Designing a nanobody against a sigma factor 54 DNA-binding domain

Our target was a bacterial RNA polymerase sigma factor 54 DNA-binding domain-containing protein: MVNKDGDEISTIEIKKTLKLIIESEDKAKPLSDIELSENLSNKGYKVARRTVSKYREQLDIPVARLRKELQ

Our starting nanobody, numbered sequentially along its chain, was: EVQLVESGGGLVQPGGSLRLSCAASGFPFDKSAMSWVRQAPGKGLEWVADIFAIENETYYVDSVKGRFTISRDNAKKSLYLQMNSLRAEDTAVYYCARNALYREGKLYFHHRGQGTLVTVSS

Predicted starting complex, target first:
């Protein structure tokens, strides 16, 4: 009965990739939502900044300023 | 001290294969995303491939998809690039890099090795 559509599969892949990029970032200077959008685009996922913010929030990941680790 | 040491470059004919290695030390390799980047003669740096620490997810620039395979061995703290079906345009210095990410259209990394030269020529 329930079938995945192309948009659901792409969203899962984009969210996974977004999480991977954030986990790999330099926490002294975390990536902004604009920079996250840039890196997703370079990996083949063209998503607008607004969509990145939405997905980040759905993943319970805070904004760059709140991810920053002072050294 | 962080060290990344590439090896395995050389002269190879078009259609041939090479395997590059990168020995890493001085950082938590098993927790780090790793990349291969390359610089062709007279050109800027080009990202080639990534392998992430979680689930070994890999990504490739379109020009190498199906020909290159990135891999890692966390126990040996080593990164590899298997290059098959090599073409003249693959000629470059290849660098092992930690956390290669774009900011404002340019590649940035925490650390990069000294590189290993790959020449594909008849």
């Amino acid at each position: 009965m329930v079938n995945k559509d192309g948009d659901e599969i792409s969203t899962i892949e984009i969210k996974k990739t977004l999480k991977l990029i954030i986990e790999s970032e330099d926490k002294a200077k975390p990536l902004s939502d604009i920079e996250l959008s840039e890196n997703l685009s370079n990996k083949g996922y063209k998503v607008a900044r607004r969509t990145v913010s939405k997905y980040r929030e759905q993943l319970d990941i805070p904004v760059a300023r709140l991810r920053k680790e002072l050294q | 001290e962080v060290q990344l040491v590439e090896s395995g470059g050389g002269l190879v004919q078009p259609g041939g294969s090479l395997r590059l290695s990168c020995a890493a030390s001085g950082f938590p390799f098993d927790k780090s995303a790793m990349s291969w980047v390359r610089q062709a003669p007279g050109k800027g740096l080009e990202w080639v491939a990534d392998i992430f620490a979680i689930e070994n997810e890999t990504y490739y620039v379109d020009s190498v998809k199906g020909r290159f395979t990135i891999s890692r061995d966390n126990a040996k703290k080593s990164l590899y690039l298997q290059m098959n079906s090599l073409r003249a345009e693959d000629t470059a210095v290849y660098y092992c890099a930690r956390n290669a990410l774009y900011r404002e259209g340019k590649l940035y990394f925490h650390h990069r090795g000294q590189g290993t030269l790959v020449t594909v020529s008849s």

Every structure and outcome here was computed rather than measured, so experiments might tell a different story.

We began with I54R and E57R in the binder's CDR2 loop. Of the two, the starting design and this variant, the better predicted binder was the variant. Position 54 still lay against target L20, but arginine added a salt bridge to target E23. Position 57 traded its salt bridge with target K16 for one with E13, though it now held a positive charge near K16. Either edit could have supplied the gain. Both went into the template, the running best on which each new trial was built.

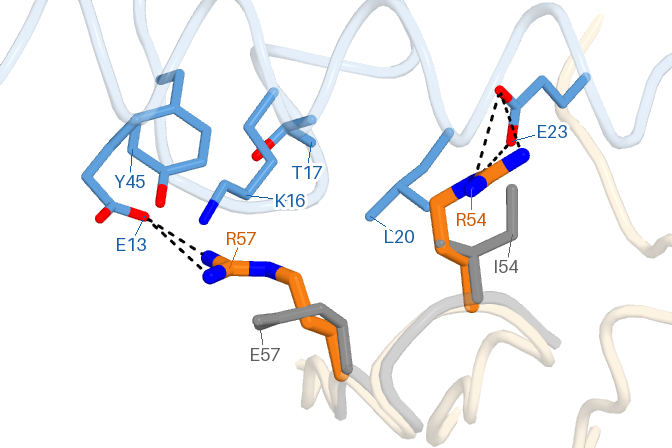
I54R and E57R near target E13, K16, L20 and E23, with old side chains gray, new ones orange and target residues blue. Only one of the repeated predictions is pictured each time, with dashes for its possible hydrogen bonds; only those that persist from model to model count as bonds in the text.

Versus the template, a variant with F52W and Y59D in CDR2 and Y102S in CDR3 was predicted to be a far weaker binder. It could not be placed reliably on the target. The original rings had rested on target residues including L20, T17 and E38, respectively, so disturbing so much packing at once may have been the trouble.

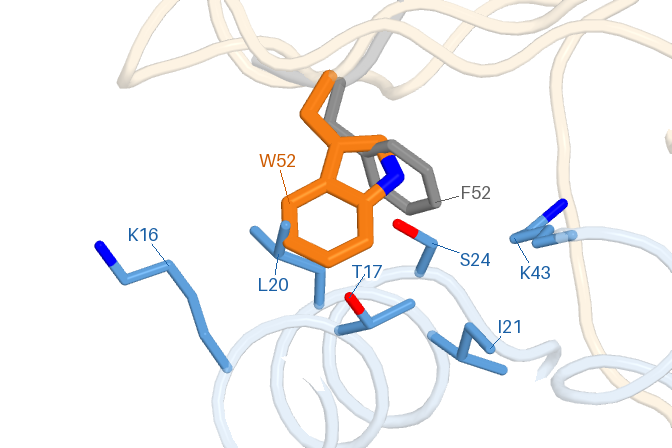
F52W laid onto the template's pose, near target L20, I21, S24 and K43.

The F52S variant was predicted to bind the target worse. Phenylalanine had spread across target L20, I21, S24 and K43, whereas serine reached only L20. A small polar side chain presumably left this partly hydrophobic patch poorly covered.

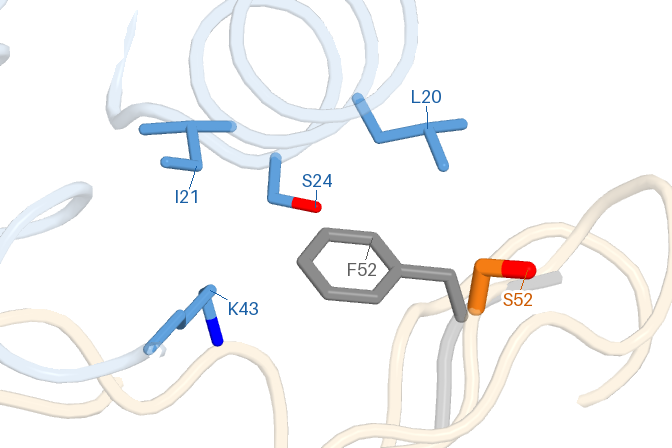
F52S beside target L20, I21, S24 and K43.

So here was the deal with Y59L in CDR2: it was predicted to bind better. Tyrosine had hydrogen-bonded to target T17 and leaned on T17 and K43; leucine settled against K43 and Y45. Its neighbors adjusted too. Binder R57 exchanged its salt bridge for hydrogen bonds to target T17 and Y45, the backbone of binder A100 bonded to target K43, and binder F52 let go of target S24 and K43. The smaller side chain may have allowed a better fit overall, and L59 joined the template.

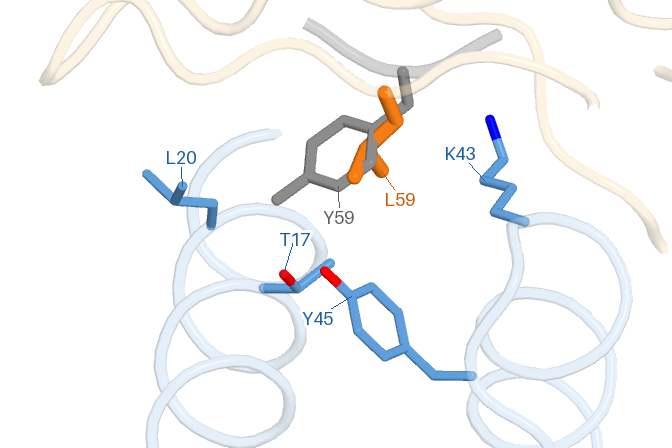
Y59L among target T17, L20, K43 and Y45.

The computed binding call for R54I with L59Y, both returns to starting residues, was a large loss. Position 54 gave up its salt bridge to target E23. Tyrosine recovered its hydrogen bond to target T17, but the bonds that binder R57 and A100 had just gained disappeared, apparently a poor exchange.

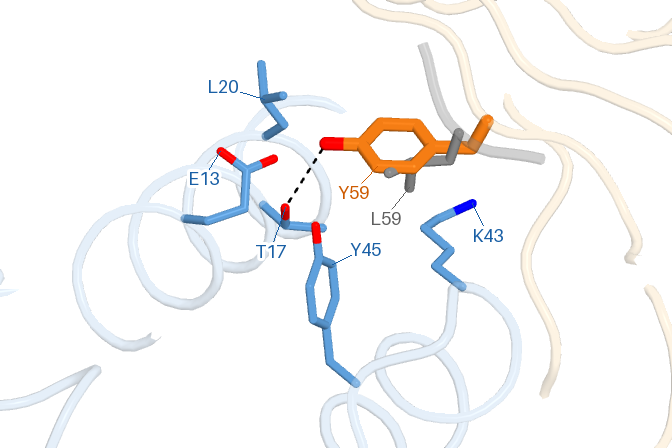
L59Y near target T17, K43 and Y45.

Between the template and a variant with F52G, R54I and R57K, the better predicted binder was the template. Glycine hardly reached the target, and isoleucine could touch target E23 but not pair with its charge. Lysine replaced the hydrogen bonds to target T17 and Y45 with a salt bridge to E13. Other new contacts, including a salt bridge from binder E55 to target K19, evidently did not make up the difference.

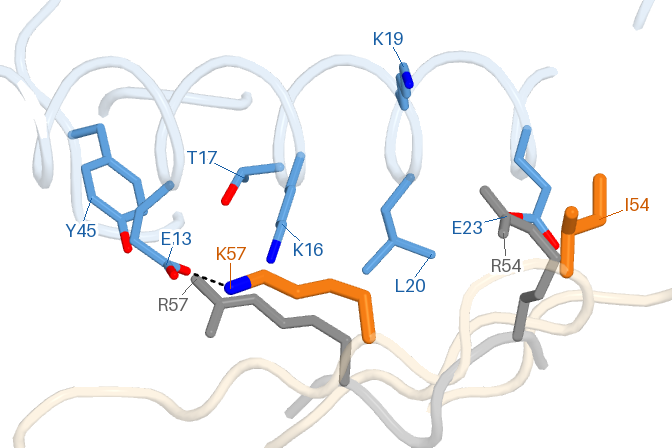
R57K and R54I near target E13, K16, L20 and E23.

Compared with the template, the variant with L59G in CDR2 and R103L in CDR3 was expected to bind far more weakly. No dependable complex emerged, so we had only the old contacts to go on. Binder R103 had formed a salt bridge with target E35, lain against L31 and hydrogen-bonded to the backbone of K29. Leucine could offer neither polar interaction, while glycine at 59 left no side chain for target K43 and Y45.

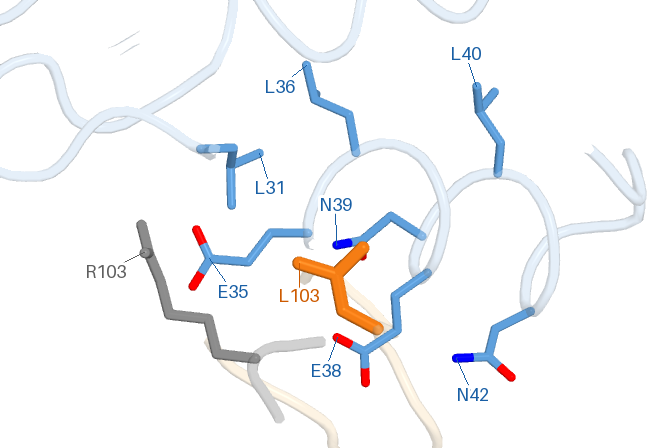
R103L laid onto the template's pose, near target L31, E35 and N39.

R54I on its own was predicted to bind the target worse. Isoleucine kept the contact with target L20, but the salt bridge to E23 went, as did the bond from binder A100 to target K43. This isolated the value of arginine: pairing with the target's E23 seemed to outweigh sitting near its positively charged K19.

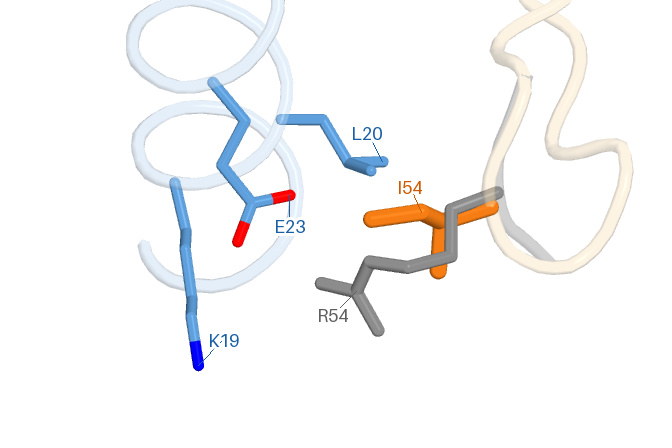
R54I beside target K19, L20 and E23.

Here was the story with D50Q in CDR2 and G105R in CDR3: predicted binding was far worse. The variant had no trustworthy placement. Binder D50 had made a salt bridge with target K43, which neutral glutamine could not reproduce, while binder G105 had bonded to target E38 through its backbone. Losing the charge was a plausible cause, but this trial could not separate the edits.

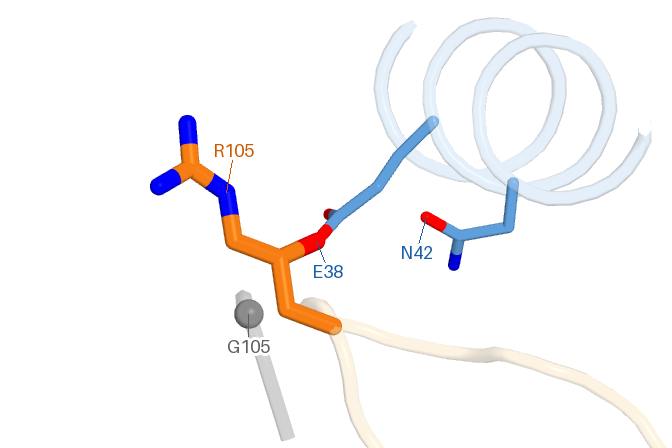
G105R near target E38 and N42.

For A33H in CDR1, F52L in CDR2 and N99K in CDR3, the predicted result was a large loss. Binder A33 had grazed target S24, and binder N99 had hydrogen-bonded to that serine's backbone. Larger residues might have crowded this spot just as the ring over target L20 and I21 was removed, though the modelled complex was too uncertain to show it.

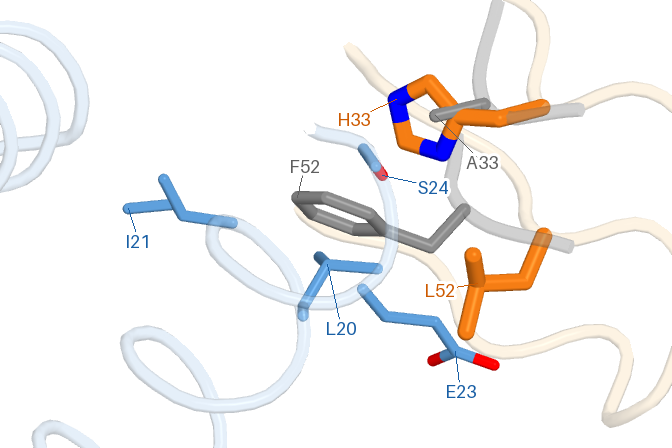
F52L and A33H near target L20, I21, E23 and S24.

Of the template and the R57M variant, neither was the clearly better predicted binder. Methionine lost the hydrogen bonds to target T17 and Y45 but stayed against L20, and binder E55 picked up contacts with target K16 and L20. Those bonds were perhaps dispensable, or offset by the new packing. The template kept R57.

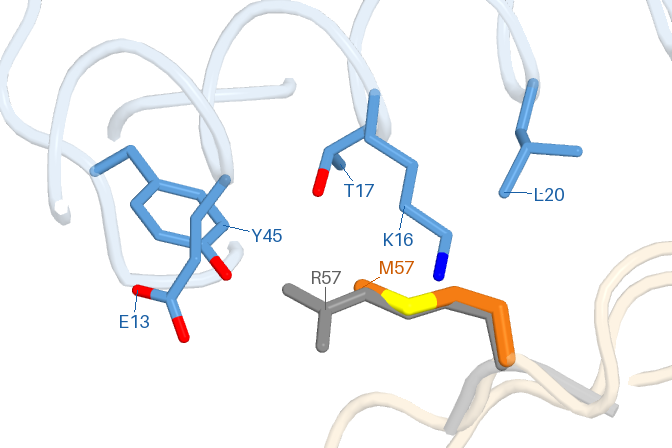
R57M among target K16, T17, L20 and Y45.

Versus the template, the CDR3 variant with L101I, Y102F and G105R was predicted to be the stronger binder. Isoleucine only brushed target L31 and N39, where leucine had packed. Phenylalanine kept tyrosine's contacts with target E38 and N42 and its backbone bond to N39, and added packing against N39 and K43. Arginine preserved the backbone bond to target E38, and binder L59 now reached target T17. The ring's broader contact may have helped, but no edit was isolated, and all three entered the template. Since G105R was tolerated here, D50Q became the likelier cause of that earlier pair's loss.

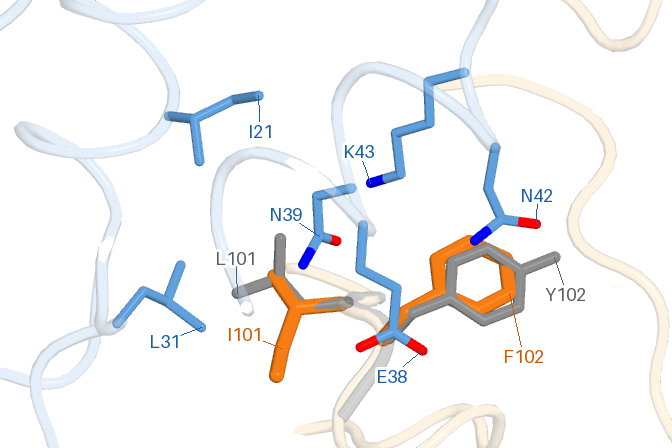
Y102F and L101I near target L31, E38, N39, N42 and K43.

The N99T variant, also in CDR3, was expected to bind worse. Threonine still touched target S24 but lost asparagine's hydrogen bond to its backbone. Being polar was apparently not enough; the amide probably had the reach and geometry this site needed.

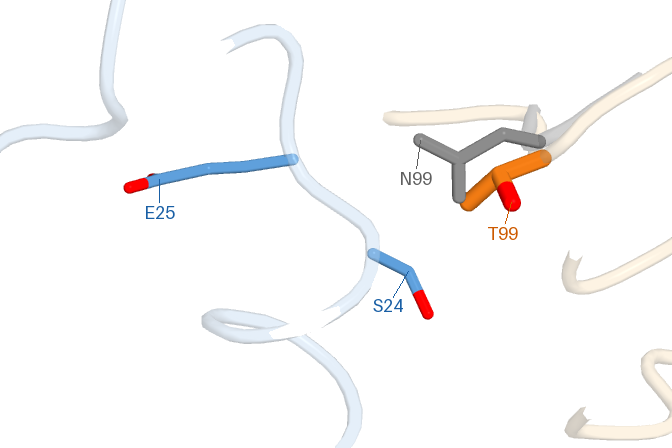
N99T beside target S24 and E25.

As for R57S with L59Y, the prediction was weaker binding. Serine hydrogen-bonded to target K16 instead of T17 and Y45, and no longer covered L20. Tyrosine regained its bond to target T17, while binder A100 and F102 both lost hold of target K43. That fitted the earlier preference for leucine at 59, although serine may have shared the blame.

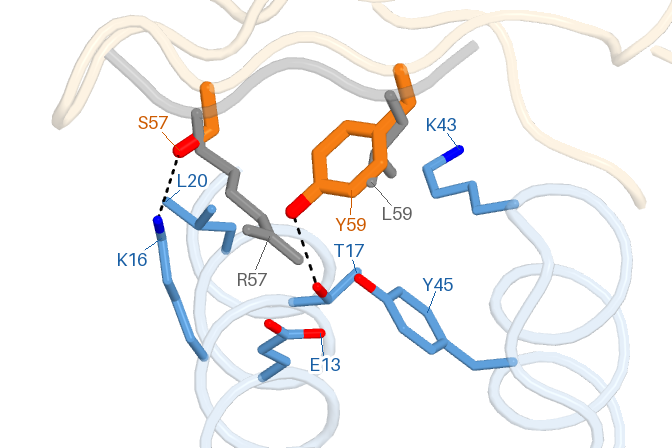
L59Y and R57S near target K16, T17, K43 and Y45.

The computed call for D50W, R54N and R57M, all in CDR2, was a large loss. The binder found no convincing position on the target. Since R57M alone had changed little, suspicion fell on removing the charges that paired with target K43 and E23, and perhaps on tryptophan's bulk.

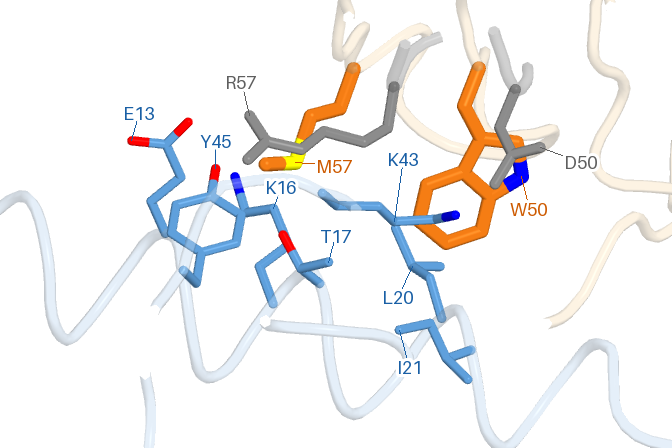
R57M and D50W near target T17, L20, K43 and Y45.

Of the template and a variant with F52M, R54Y and R57L, the template was by far the better predicted binder. Methionine held target L20 but not I21, tyrosine merely skimmed K19 and E23, and leucine moved onto K16. Backbone bonds from binder A100 and E104 were lost as well. Hydrophobic bulk alone seemed a poor match for a target helix that mixed nonpolar and charged residues.

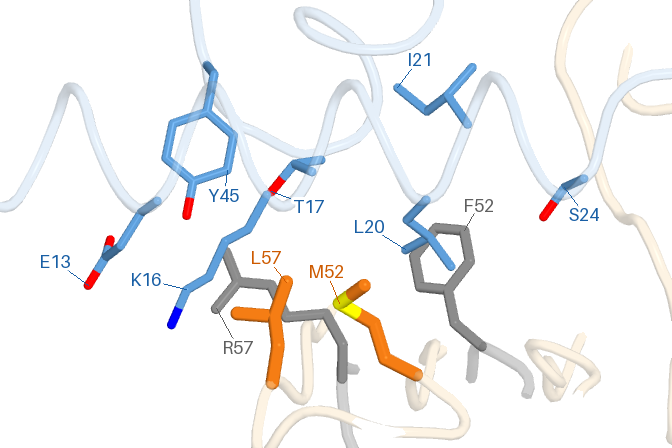
R57L and F52M near target K16, T17, L20 and I21.

Against the template, the variant with R54F in CDR2 and N99Y and I101E in CDR3 was modelled as a far weaker binder. The new side chains met target L20, S24 and L31, respectively, but the salt bridge to E23 and the bond to the S24 backbone were gone. The binder also shifted, and its F52, R57 and L59 each lost some contact, so the damage could not be pinned on one edit.

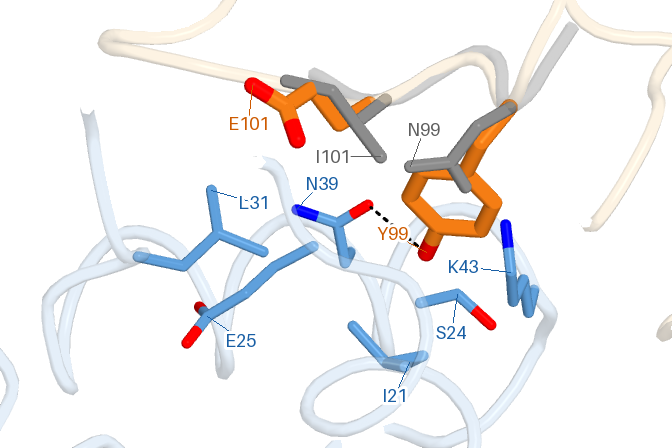
N99Y and I101E near target S24, E25, L31 and N39.

The R105N variant was predicted to bind about as well as the template. Asparagine made the same backbone hydrogen bond to target E38 that arginine and glycine had made, suggesting that the side chain mattered little at this CDR3 position. R105 stayed.

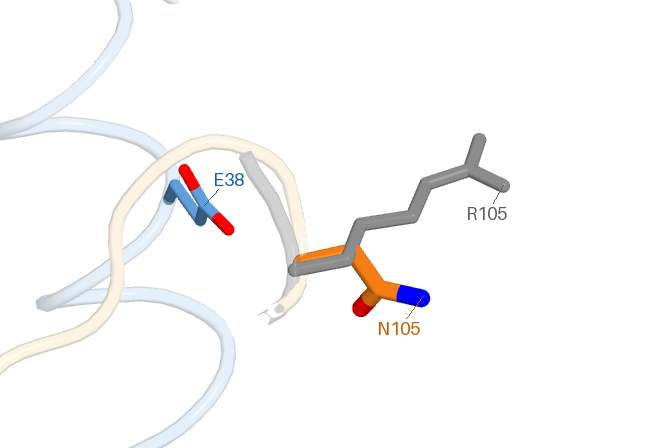
R105N beside target E38.

And here was the deal with E104G next door: predicted binding was about the same. Glycine kept the backbone bond to target E38, so the acidic side chain appeared unnecessary. Binder F102 and R105 lost their contacts with that residue, while binder I101 gained one with target L31. The template was unchanged.

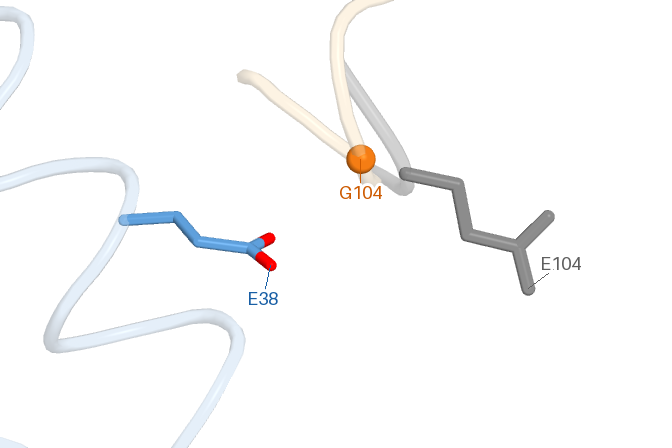
E104G beside target E38.

The best design overall therefore carried I54R, E57R, Y59L, L101I, Y102F and G105R. It had a confidently modelled interface and was predicted to bind far better than the start.

Its sequence was: EVQLVESGGGLVQPGGSLRLSCAASGFPFDKSAMSWVRQAPGKGLEWVADIFARENRTLYVDSVKGRFTISRDNAKKSLYLQMNSLRAEDTAVYYCARNAIFRERKLYFHHRGQGTLVTVSS

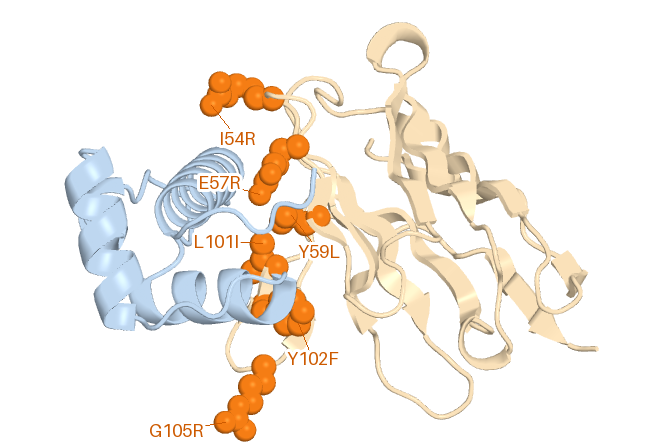
The whole final complex, with the target pale blue, the binder pale orange and side chains that differ from the start as orange spheres.

So what did this target want? In the binder's CDR2, the predictions favored phenylalanine at 52 over target L20 and I21, arginine at 54 to pair with target E23, and leucine rather than tyrosine at 59 against target K43 and Y45. In CDR3, they favored asparagine at 99, bonding to the backbone of target S24. Single edits supported each of these.

Less directly, from combined edits, they favored an acid at binder position 50 for target K43, an aromatic ring at 102 along the target helix from E38 to K43, and arginine at 103 for target E35. Binder position 57 accepted either arginine or methionine, both long enough to lie on target L20. Positions 104 and 105 bonded through their backbones and left room for variation.

The predictions argued against shrinking the binder's F52, trading its salt bridges at 50 and 54 for hydrophobic bulk, or putting large residues beside target S24. They also cautioned against prizing one hydrogen bond, such as tyrosine's at 59, when it came at the expense of the neighbors' fit.